# Variants of a minibinder against a Rhodobacterales aldolase

Target, 2,4-dihydroxyhept-2-ene-1,7-dioic acid aldolase from Rhodobacterales (possibly a single domain): MNARATLETEKGSRYMAALCHHFGRKLETGLDGGSGWINFPFGRCELLATDSTLNLRVAAQTAPELGKLKGVVTSHLERFAFRENPQLEWIGAPQGDGPTDLDQ

Starting design, a 75-residue minibinder: QNMTKEELMLEAEEAAQRMMSMAKAMLIASGTGEFTEEAKAEIKKMYKVDAKMYEEHVGDKFLTLDQFYELVKKH

Folding the sequences together gives this model.
């Protein structure tokens, strides 16, 4: 099951680096040019930063896991991008439940 | 052993994010949707350091304390 979101921002590379840095403390992450990825226990997040966007794709096996992944990525991006007050709209499978201990 | 400019920027962004997470946890623990005076005192200690580091290494203006409380309540 997959979902995607796009944030219009000129700071996409900065936010991508911050997300990968944050989650890379506990999880496998990678960062190469304008691309990044994060392997969660319950799914995977892929990131692509251009000059004007940050593009996000999330994948999980179940709807609850996908919803958890959307929630974790959204909350952390909102914190790093607080000045822009981002309003992410996910396109794809339905929202699942629940925060995780990775919300910190 | 010396951190690069990019590493200092990323650590400052991480510190700000962690302060927001800790403040959110304190807000939830209050059970009321308002910060206790003890939580405000703890947040102010972190804020003095983390806001300065953010402005120094990230190069953007950080939130005022009032803006910070509102952001944490919103998110």
């Amino acid at each position: 099951m997959n979902a995607r979101a796009t944030l219009e921002t000129e700071k996409g590379s900065r936010y991508m680096a911050a997300l990968c840095h944050h989650f890379g403390r506990k999880l496998e992450t990678g960062l190469d040019g304008g691309s990044g990825w994060i392997n969660f226990p319950f799914g995977r997040c892929e990131l692509l930063a251009t000059d004007s966007t940050l593009n996000l794709r999330v994948a999980a096996q179940t709807a609850p896991e996908l919803g958890k992944l959307k929630g974790v990525v959204t909350s952390h991006l909102e914190r790093f991008a607080f000045r822009e007050n981002p309003q992410l709209e996910w396109i794809g499978a339905p929202q699942g439940d629940g925060p995780t201990d990775l919300d910190q | 052993q010396n951190m690069t400019k990019e590493e200092l920027m990323l650590e400052a962004e991480e510190a700000a994010q962690r302060m927001m997470s800790m403040a959110k946890a304190m807000l939830i623990a209050s059970g009321t949707g308002e910060f206790t005076e003890e939580a405000k005192a703890e947040i102010k200690k972190m804020y003095k350091v983390d806001a300065k580091m953010y402005e120094e290494h990230v190069g953007d203006k950080f939130l005022t304390l009032d803006q910070f409380y509102e952001l944490v309540k919103k998110h």

The site was largely helical and rich in basic residues. Target Lys11, Arg14, Arg25, Arg79 and Arg83 accompanied His21, His22 and the nonpolar Ala17, Ala18, Phe80 and Phe82. The starting binder met this surface with helix 1, with further contacts from helices 2 and 3 and the loop between them.

All structures and binding outcomes were computed, and none was tested by experiment. Each variant was made from the running best, initially the starting design, and compared with it.

## Ser21Asp

Binder Ser21, in helix 1, formed a hydrogen bond with target Arg79. With aspartate in its place, computed binding went down, and the edit was dropped. No reliable pose emerged, so the contacts could not explain why an acid fared poorly beside an arginine.

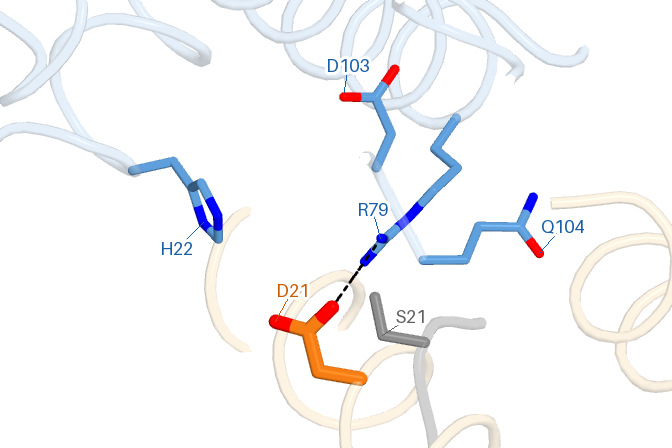
Ser21Asp near target His22 and Arg79, with the old side chain gray, the new one orange and target residues blue. Throughout, dashed lines are the polar contacts of just the one model drawn; the text counts only contacts that most of the models share.

## Gln17His/Arg18Leu/Phe62Trp

In binder helix 1, Gln17 lay against target Arg79 and Phe80, and Arg18 sat near the like-charged target Arg25. Binder Phe62, in the loop, touched target Phe82. Computed binding went down sharply, and the starting design was retained. The variant could not be placed with confidence. Any relief of charge repulsion was presumably outweighed, although no single edit could be blamed.

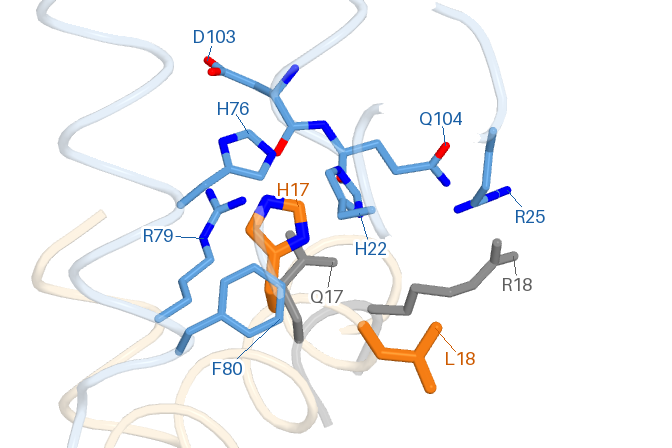
Gln17His and Arg18Leu overlaid on the earlier pose, near target His22, Arg25, Arg79 and Phe80.

## Met9Glu/Phe62Asp

Binder Met9, in helix 1, had no consistent partner, whereas Phe62 rested on target Phe82. Computed binding was essentially unchanged, and the edits were not kept. Neither new acid made a lasting target contact. Because the binder adopted a different pose, the result did not show that its Phe62 was dispensable in the original one.

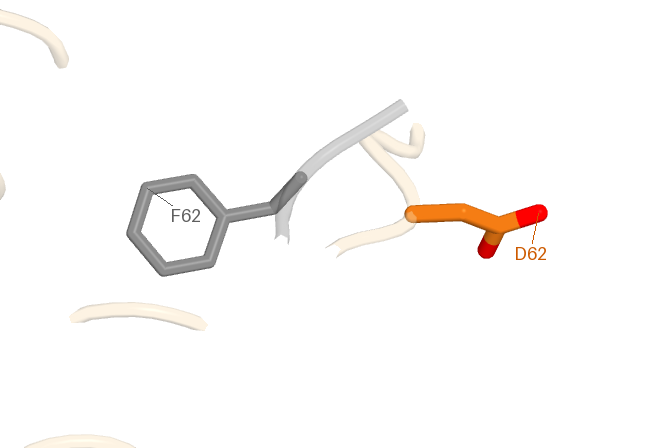
Phe62Asp with the old binder overlaid on the new pose and no target residue close enough to draw.

## Tyr54Lys/Lys61Tyr/Leu63Tyr

Binder Tyr54, in helix 2, hydrogen-bonded to target Arg14 and touched target Phe82. In the binder loop, Lys61 made a backbone hydrogen bond with target Arg83, and Leu63 also met target Phe82. The edits sent computed binding far down and were discarded. The pose was uncertain, but replacing tyrosine with lysine may have both uncovered target Phe82 and repelled target Arg14.

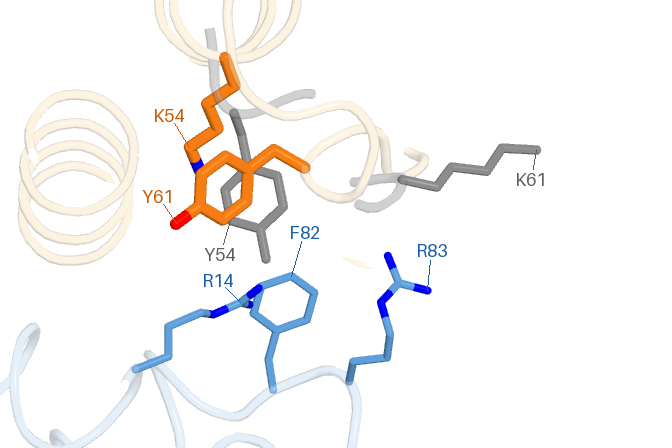
Tyr54Lys and Lys61Tyr overlaid on the earlier pose, beside target Arg14, Phe82 and Arg83.

## Glu11His/Glu14Lys/Ser21His

Along binder helix 1, Glu11, Glu14 and Ser21 hydrogen-bonded to target His21, His22 and Arg79, respectively. Binder Glu14 also formed a salt bridge with target Arg25. Computed binding fell steeply, leaving the running best as it was. No dependable complex was predicted. Removing acids and adding a lysine probably suited this basic surface poorly.

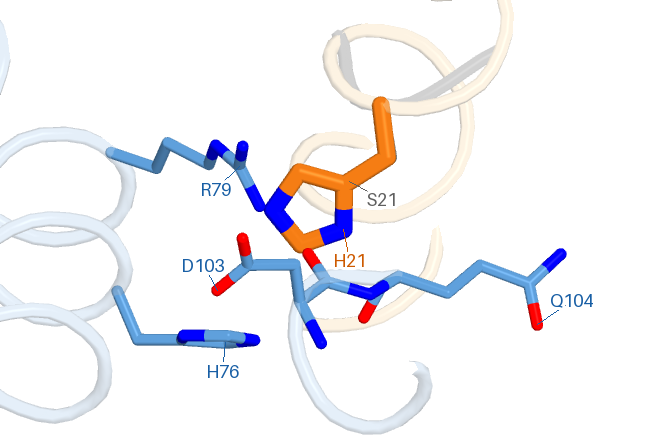
Ser21His overlaid on the earlier pose, near target His76 and Arg79.

## Gln17Trp

Binder Gln17, which leaned on target Arg79 and Phe80, became tryptophan. Computed binding went up, and this variant became the running best. The indole kept both partners and also reached target His22 and His76, although binder Leu10 lost contact with target Ala18. The larger ring probably covered more of the surface among these residues.

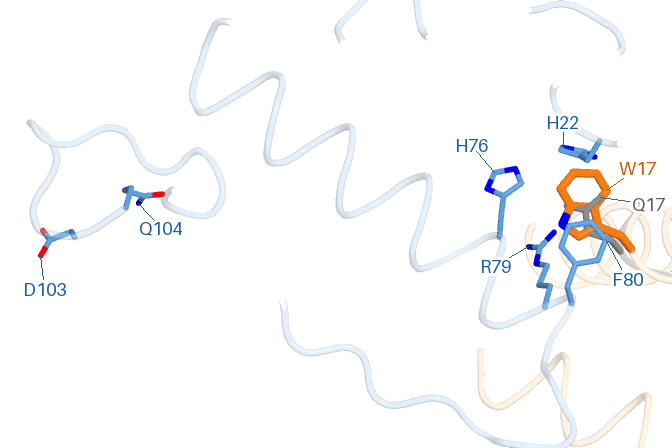
Gln17Trp among target His22, His76, Arg79 and Phe80.

## Glu13Leu/Leu63Val

Binder Glu13, in helix 1, formed a salt bridge with target Arg14 and lay against target Phe80, while binder Leu63 touched target Phe82. A large drop in computed binding followed, and neither edit was kept. With no trustworthy pose, the lost charge pair and the shorter reach of valine both remained plausible causes.

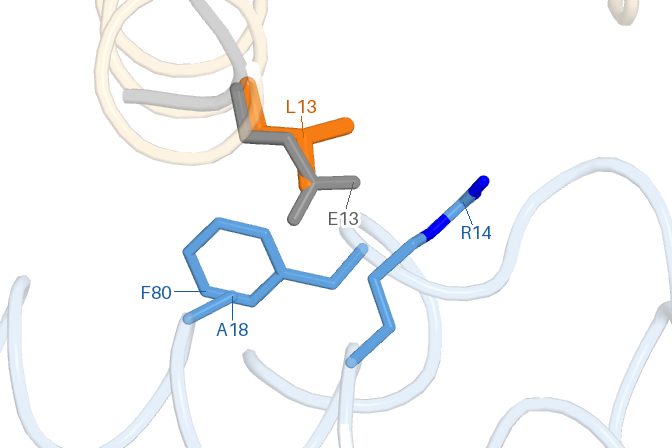
Glu13Leu overlaid on the earlier pose, beside target Arg14, Ala18 and Phe80.

## Gln1Ser

Gln1, at the binder's amino terminus, made no persistent contact with the target. Computed binding stayed level, and the edit was not carried forward. Serine likewise found no partner, as expected for a position outside the interface.

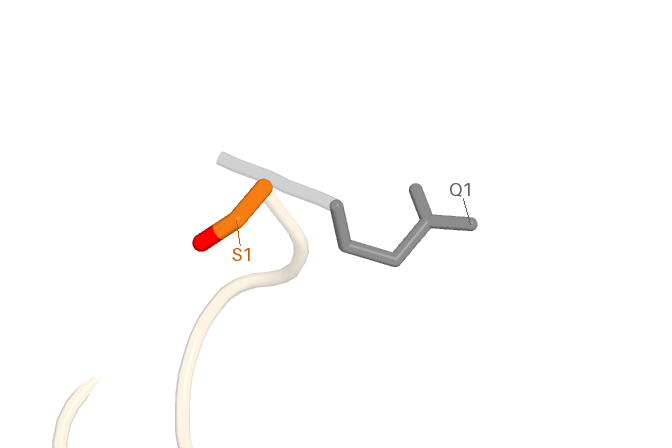
Gln1Ser, with no target residue near enough to be shown.

## Glu14Asn/Asp60Ala/Leu71His

In the running best, binder Glu14 hydrogen-bonded to and rested on target His22. Binder Asp60, in the loop, formed salt bridges with target Lys11 and Arg14, and binder Leu71, in helix 3, grazed target Phe82. Computed binding went down markedly, and the variant was set aside. Its placement was unresolved. Loss of the acids was a likely contributor, but could not be separated from the more polar side chain in helix 3.

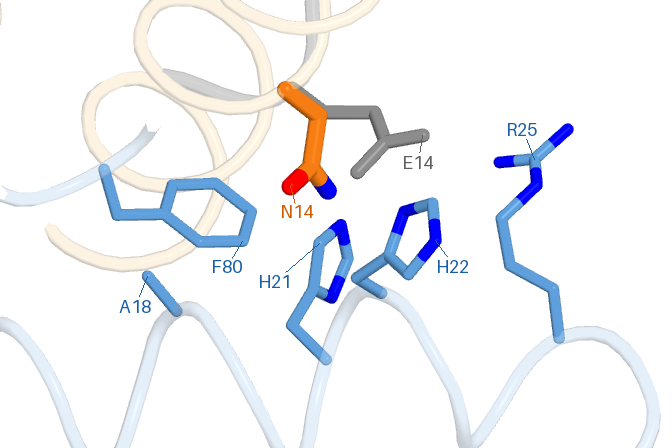
Glu14Asn overlaid on the earlier pose, near target His21, His22 and Arg25.

## Leu10Thr/Glu14Leu/Lys24Leu

These edits all lay in binder helix 1, where Leu10 sat against target Ala17 and His21, Glu14 engaged target His22, and Lys24 brushed target Arg79. Together they took computed binding far down and were rejected. The prediction gave no firm pose. Threonine may have offered too little nonpolar surface, and leucine could not supply the glutamate's hydrogen bond.

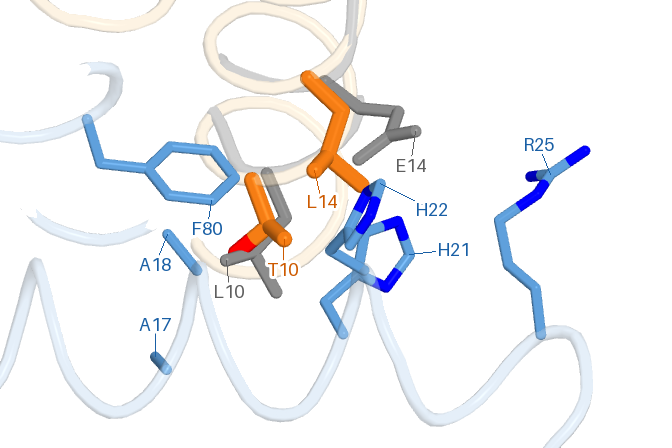
Glu14Leu and Leu10Thr overlaid on the earlier pose, near target Ala17, His21, His22 and Arg25.

## Trp17Gln/Ala25Lys/Leu71Phe

Binder Trp17 covered target His22, His76, Arg79 and Phe80. Binder Ala25, in helix 1, had no regular partner, and Leu71 only skimmed target Phe82. Computed binding went up sharply, and all three edits entered the running best.

The restored glutamine hydrogen-bonded to target His22 and Arg79 and lay against target His76, Arg79 and Phe80. Binder Phe71 settled against target Arg79 and Phe82, while binder Lys25 found no steady partner and Met9 lost a contact with target Arg14. Fuller packing by the phenylalanine was a plausible reason for the gain, since glutamine had earlier ranked below tryptophan, but no variant isolated it.

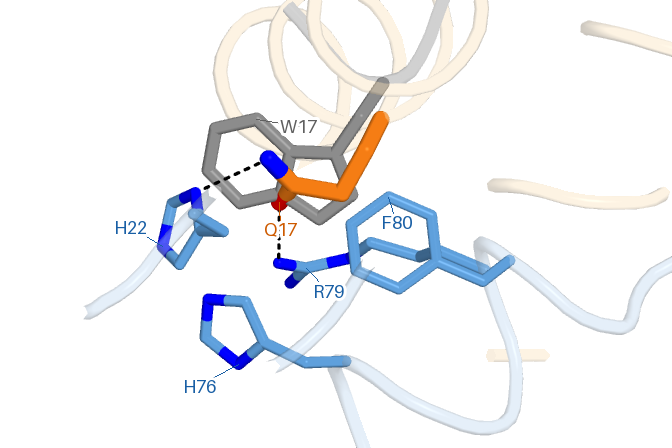
Trp17Gln among target His22, His76, Arg79 and Phe80.

## Glu14His/Arg18Asp

Binder Glu14 now hydrogen-bonded to target His22 and paired with target Arg25, close to which binder Arg18 still sat. Computed binding dropped a long way, and the running best stood. Binder His14 touched and hydrogen-bonded to both target residues, but the salt bridge was gone, and binder Asp18 made only glancing contact with target His22. This suggested that the acid was more useful at binder position 14 than a turn further along, although the edits were not tested separately.

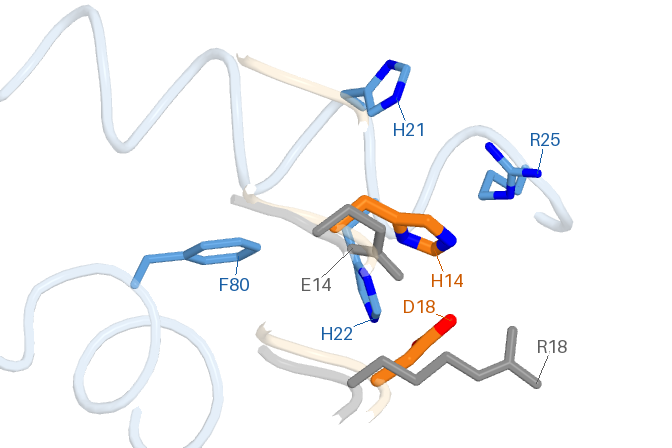
Glu14His and Arg18Asp beside target His21, His22, Arg25 and Phe80.

## Leu10Phe

Binder Leu10 rested on target Ala17 and His21. Phenylalanine brought computed binding down and was not retained. The ring added a contact with target Ala18, but binder Glu11 lost its hydrogen bond to target His21. The extra bulk may have disturbed the fit of its neighbor.

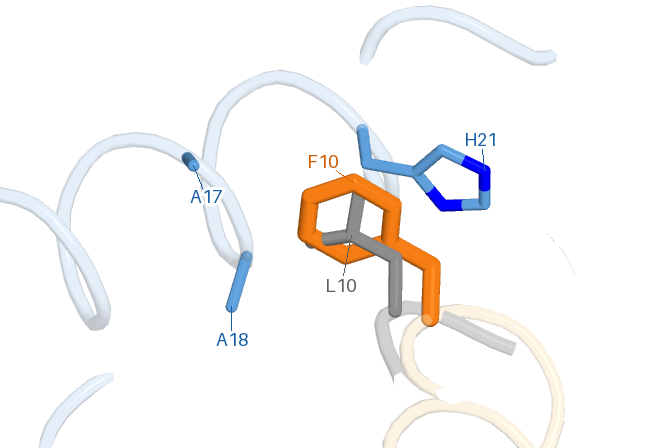
Leu10Phe against target Ala17, Ala18 and His21.

## Gln17Leu

Binder Gln17 combined hydrogen bonds to target His22 and Arg79 with packing against target His76, Arg79 and Phe80. With leucine, computed binding hardly moved, so glutamine stayed. Leucine touched the same residues without the hydrogen bonds. Elsewhere, binder Met9 met target Arg14, and target Arg79 gained a hydrogen bond with binder Ser21 and a backbone one with binder His75. These gains and the nonpolar packing may have offset the loss.

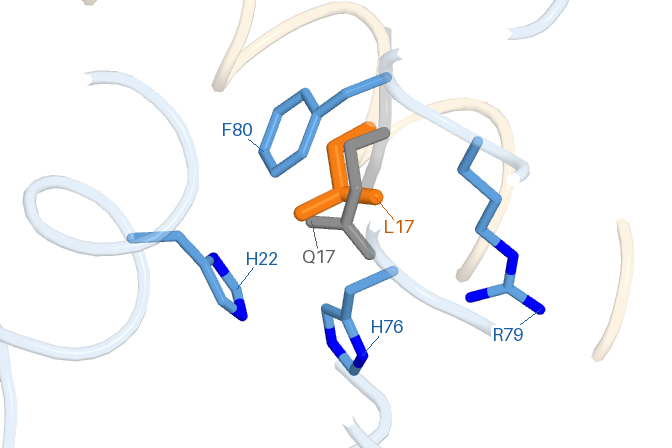
Gln17Leu among target His22, His76, Arg79 and Phe80.

## Met9Lys/Asp60Glu

Binder Met9 lacked a stable target contact, while Asp60 paired with target Lys11 and Arg14. Computed binding went up, making this variant the running best. Binder Glu60 kept the salt bridges, and Lys9 lay against target Arg14 despite their like charges. The longer acid may have reached its partners more easily, or the lysine's aliphatic stem may have added useful packing, but the contacts did not settle which.

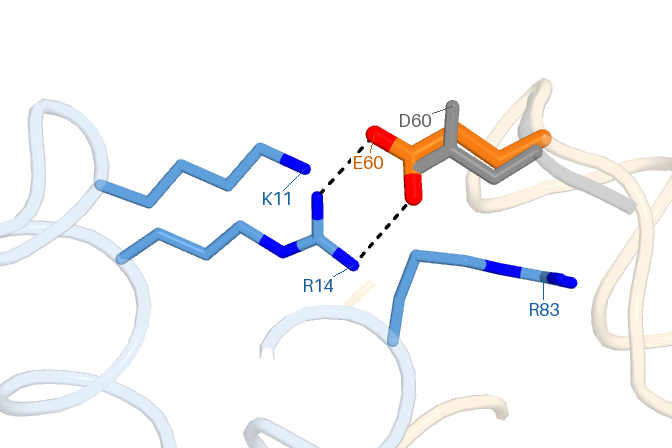
Asp60Glu near target Lys11, Arg14 and Arg83.

## Leu10Val

Binder Leu10, still against target Ala17 and His21, was shortened to valine. Computed binding went down, and leucine was kept. Valine touched target His21 but no longer reached Ala17, although binder Glu13 gained packing against target Arg14. Taken with the phenylalanine result, this suggested a preference for leucine's size and shape. Valine's lower helix propensity may also have contributed.

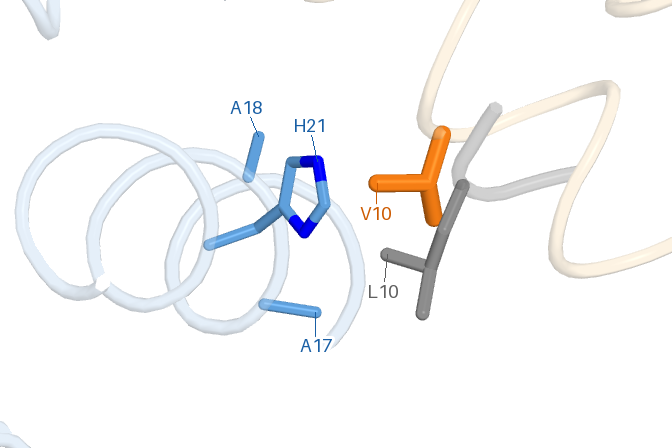
Leu10Val beside target Ala17, Ala18 and His21.

## Met9Lys/Ala25Lys/Asp60Glu/Leu71Phe

The best design overall carried these four edits, and its computed binding was far above that of the start.

Its sequence was: QNMTKEELKLEAEEAAQRMMSMAKKMLIASGTGEFTEEAKAEIKKMYKVDAKMYEEHVGEKFLTLDQFYEFVKKH

Its interface was predicted with confidence. In this model, binder Glu11 formed the salt bridge with target Arg25, and binder His75 touched target Glu78 and hydrogen-bonded to target Asn85.

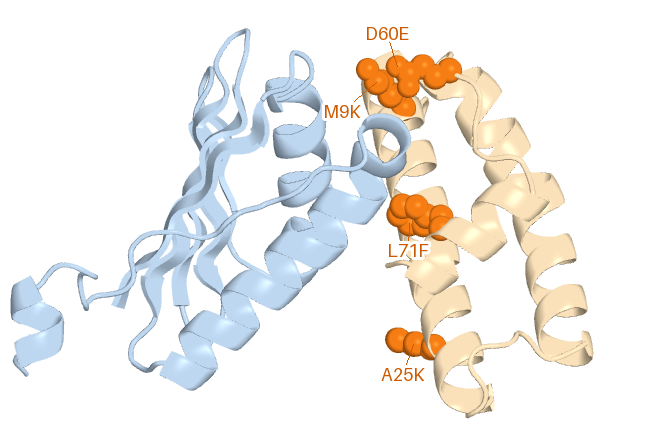
The whole final complex, with the target pale blue, the binder pale orange and side chains that differ from the start as orange spheres.

## What the predictions favored

The predictions favored acids facing the target's basic and histidine residues. Binder Glu13 and Glu60 served target Arg14, with Glu60 also reaching target Lys11, while binder Glu11 and Glu14 served target His21, His22 and Arg25. Every variant that removed one of these acids had much lower computed binding, although each also carried other edits.

Around target Phe82, the favored arrangement was a nonpolar and aromatic cluster of binder Met20, Tyr54, Phe62, Leu63 and Phe71, beside a backbone hydrogen bond between binder Lys61 and target Arg83. Binder position 10 did best with leucine against target Ala17 and His21. Binder position 17 was more tolerant, accepting glutamine, leucine or, in an earlier background, tryptophan against target His22, His76, Arg79 and Phe80.

The predictions argued against stripping the interface acids, making binder position 10 larger or smaller, and assuming that any added acid would help, since aspartate at binder position 21 lowered computed binding. Nearby like charges were not necessarily harmful, as binder Lys9 and Arg18 both sat beside target arginines in the best design.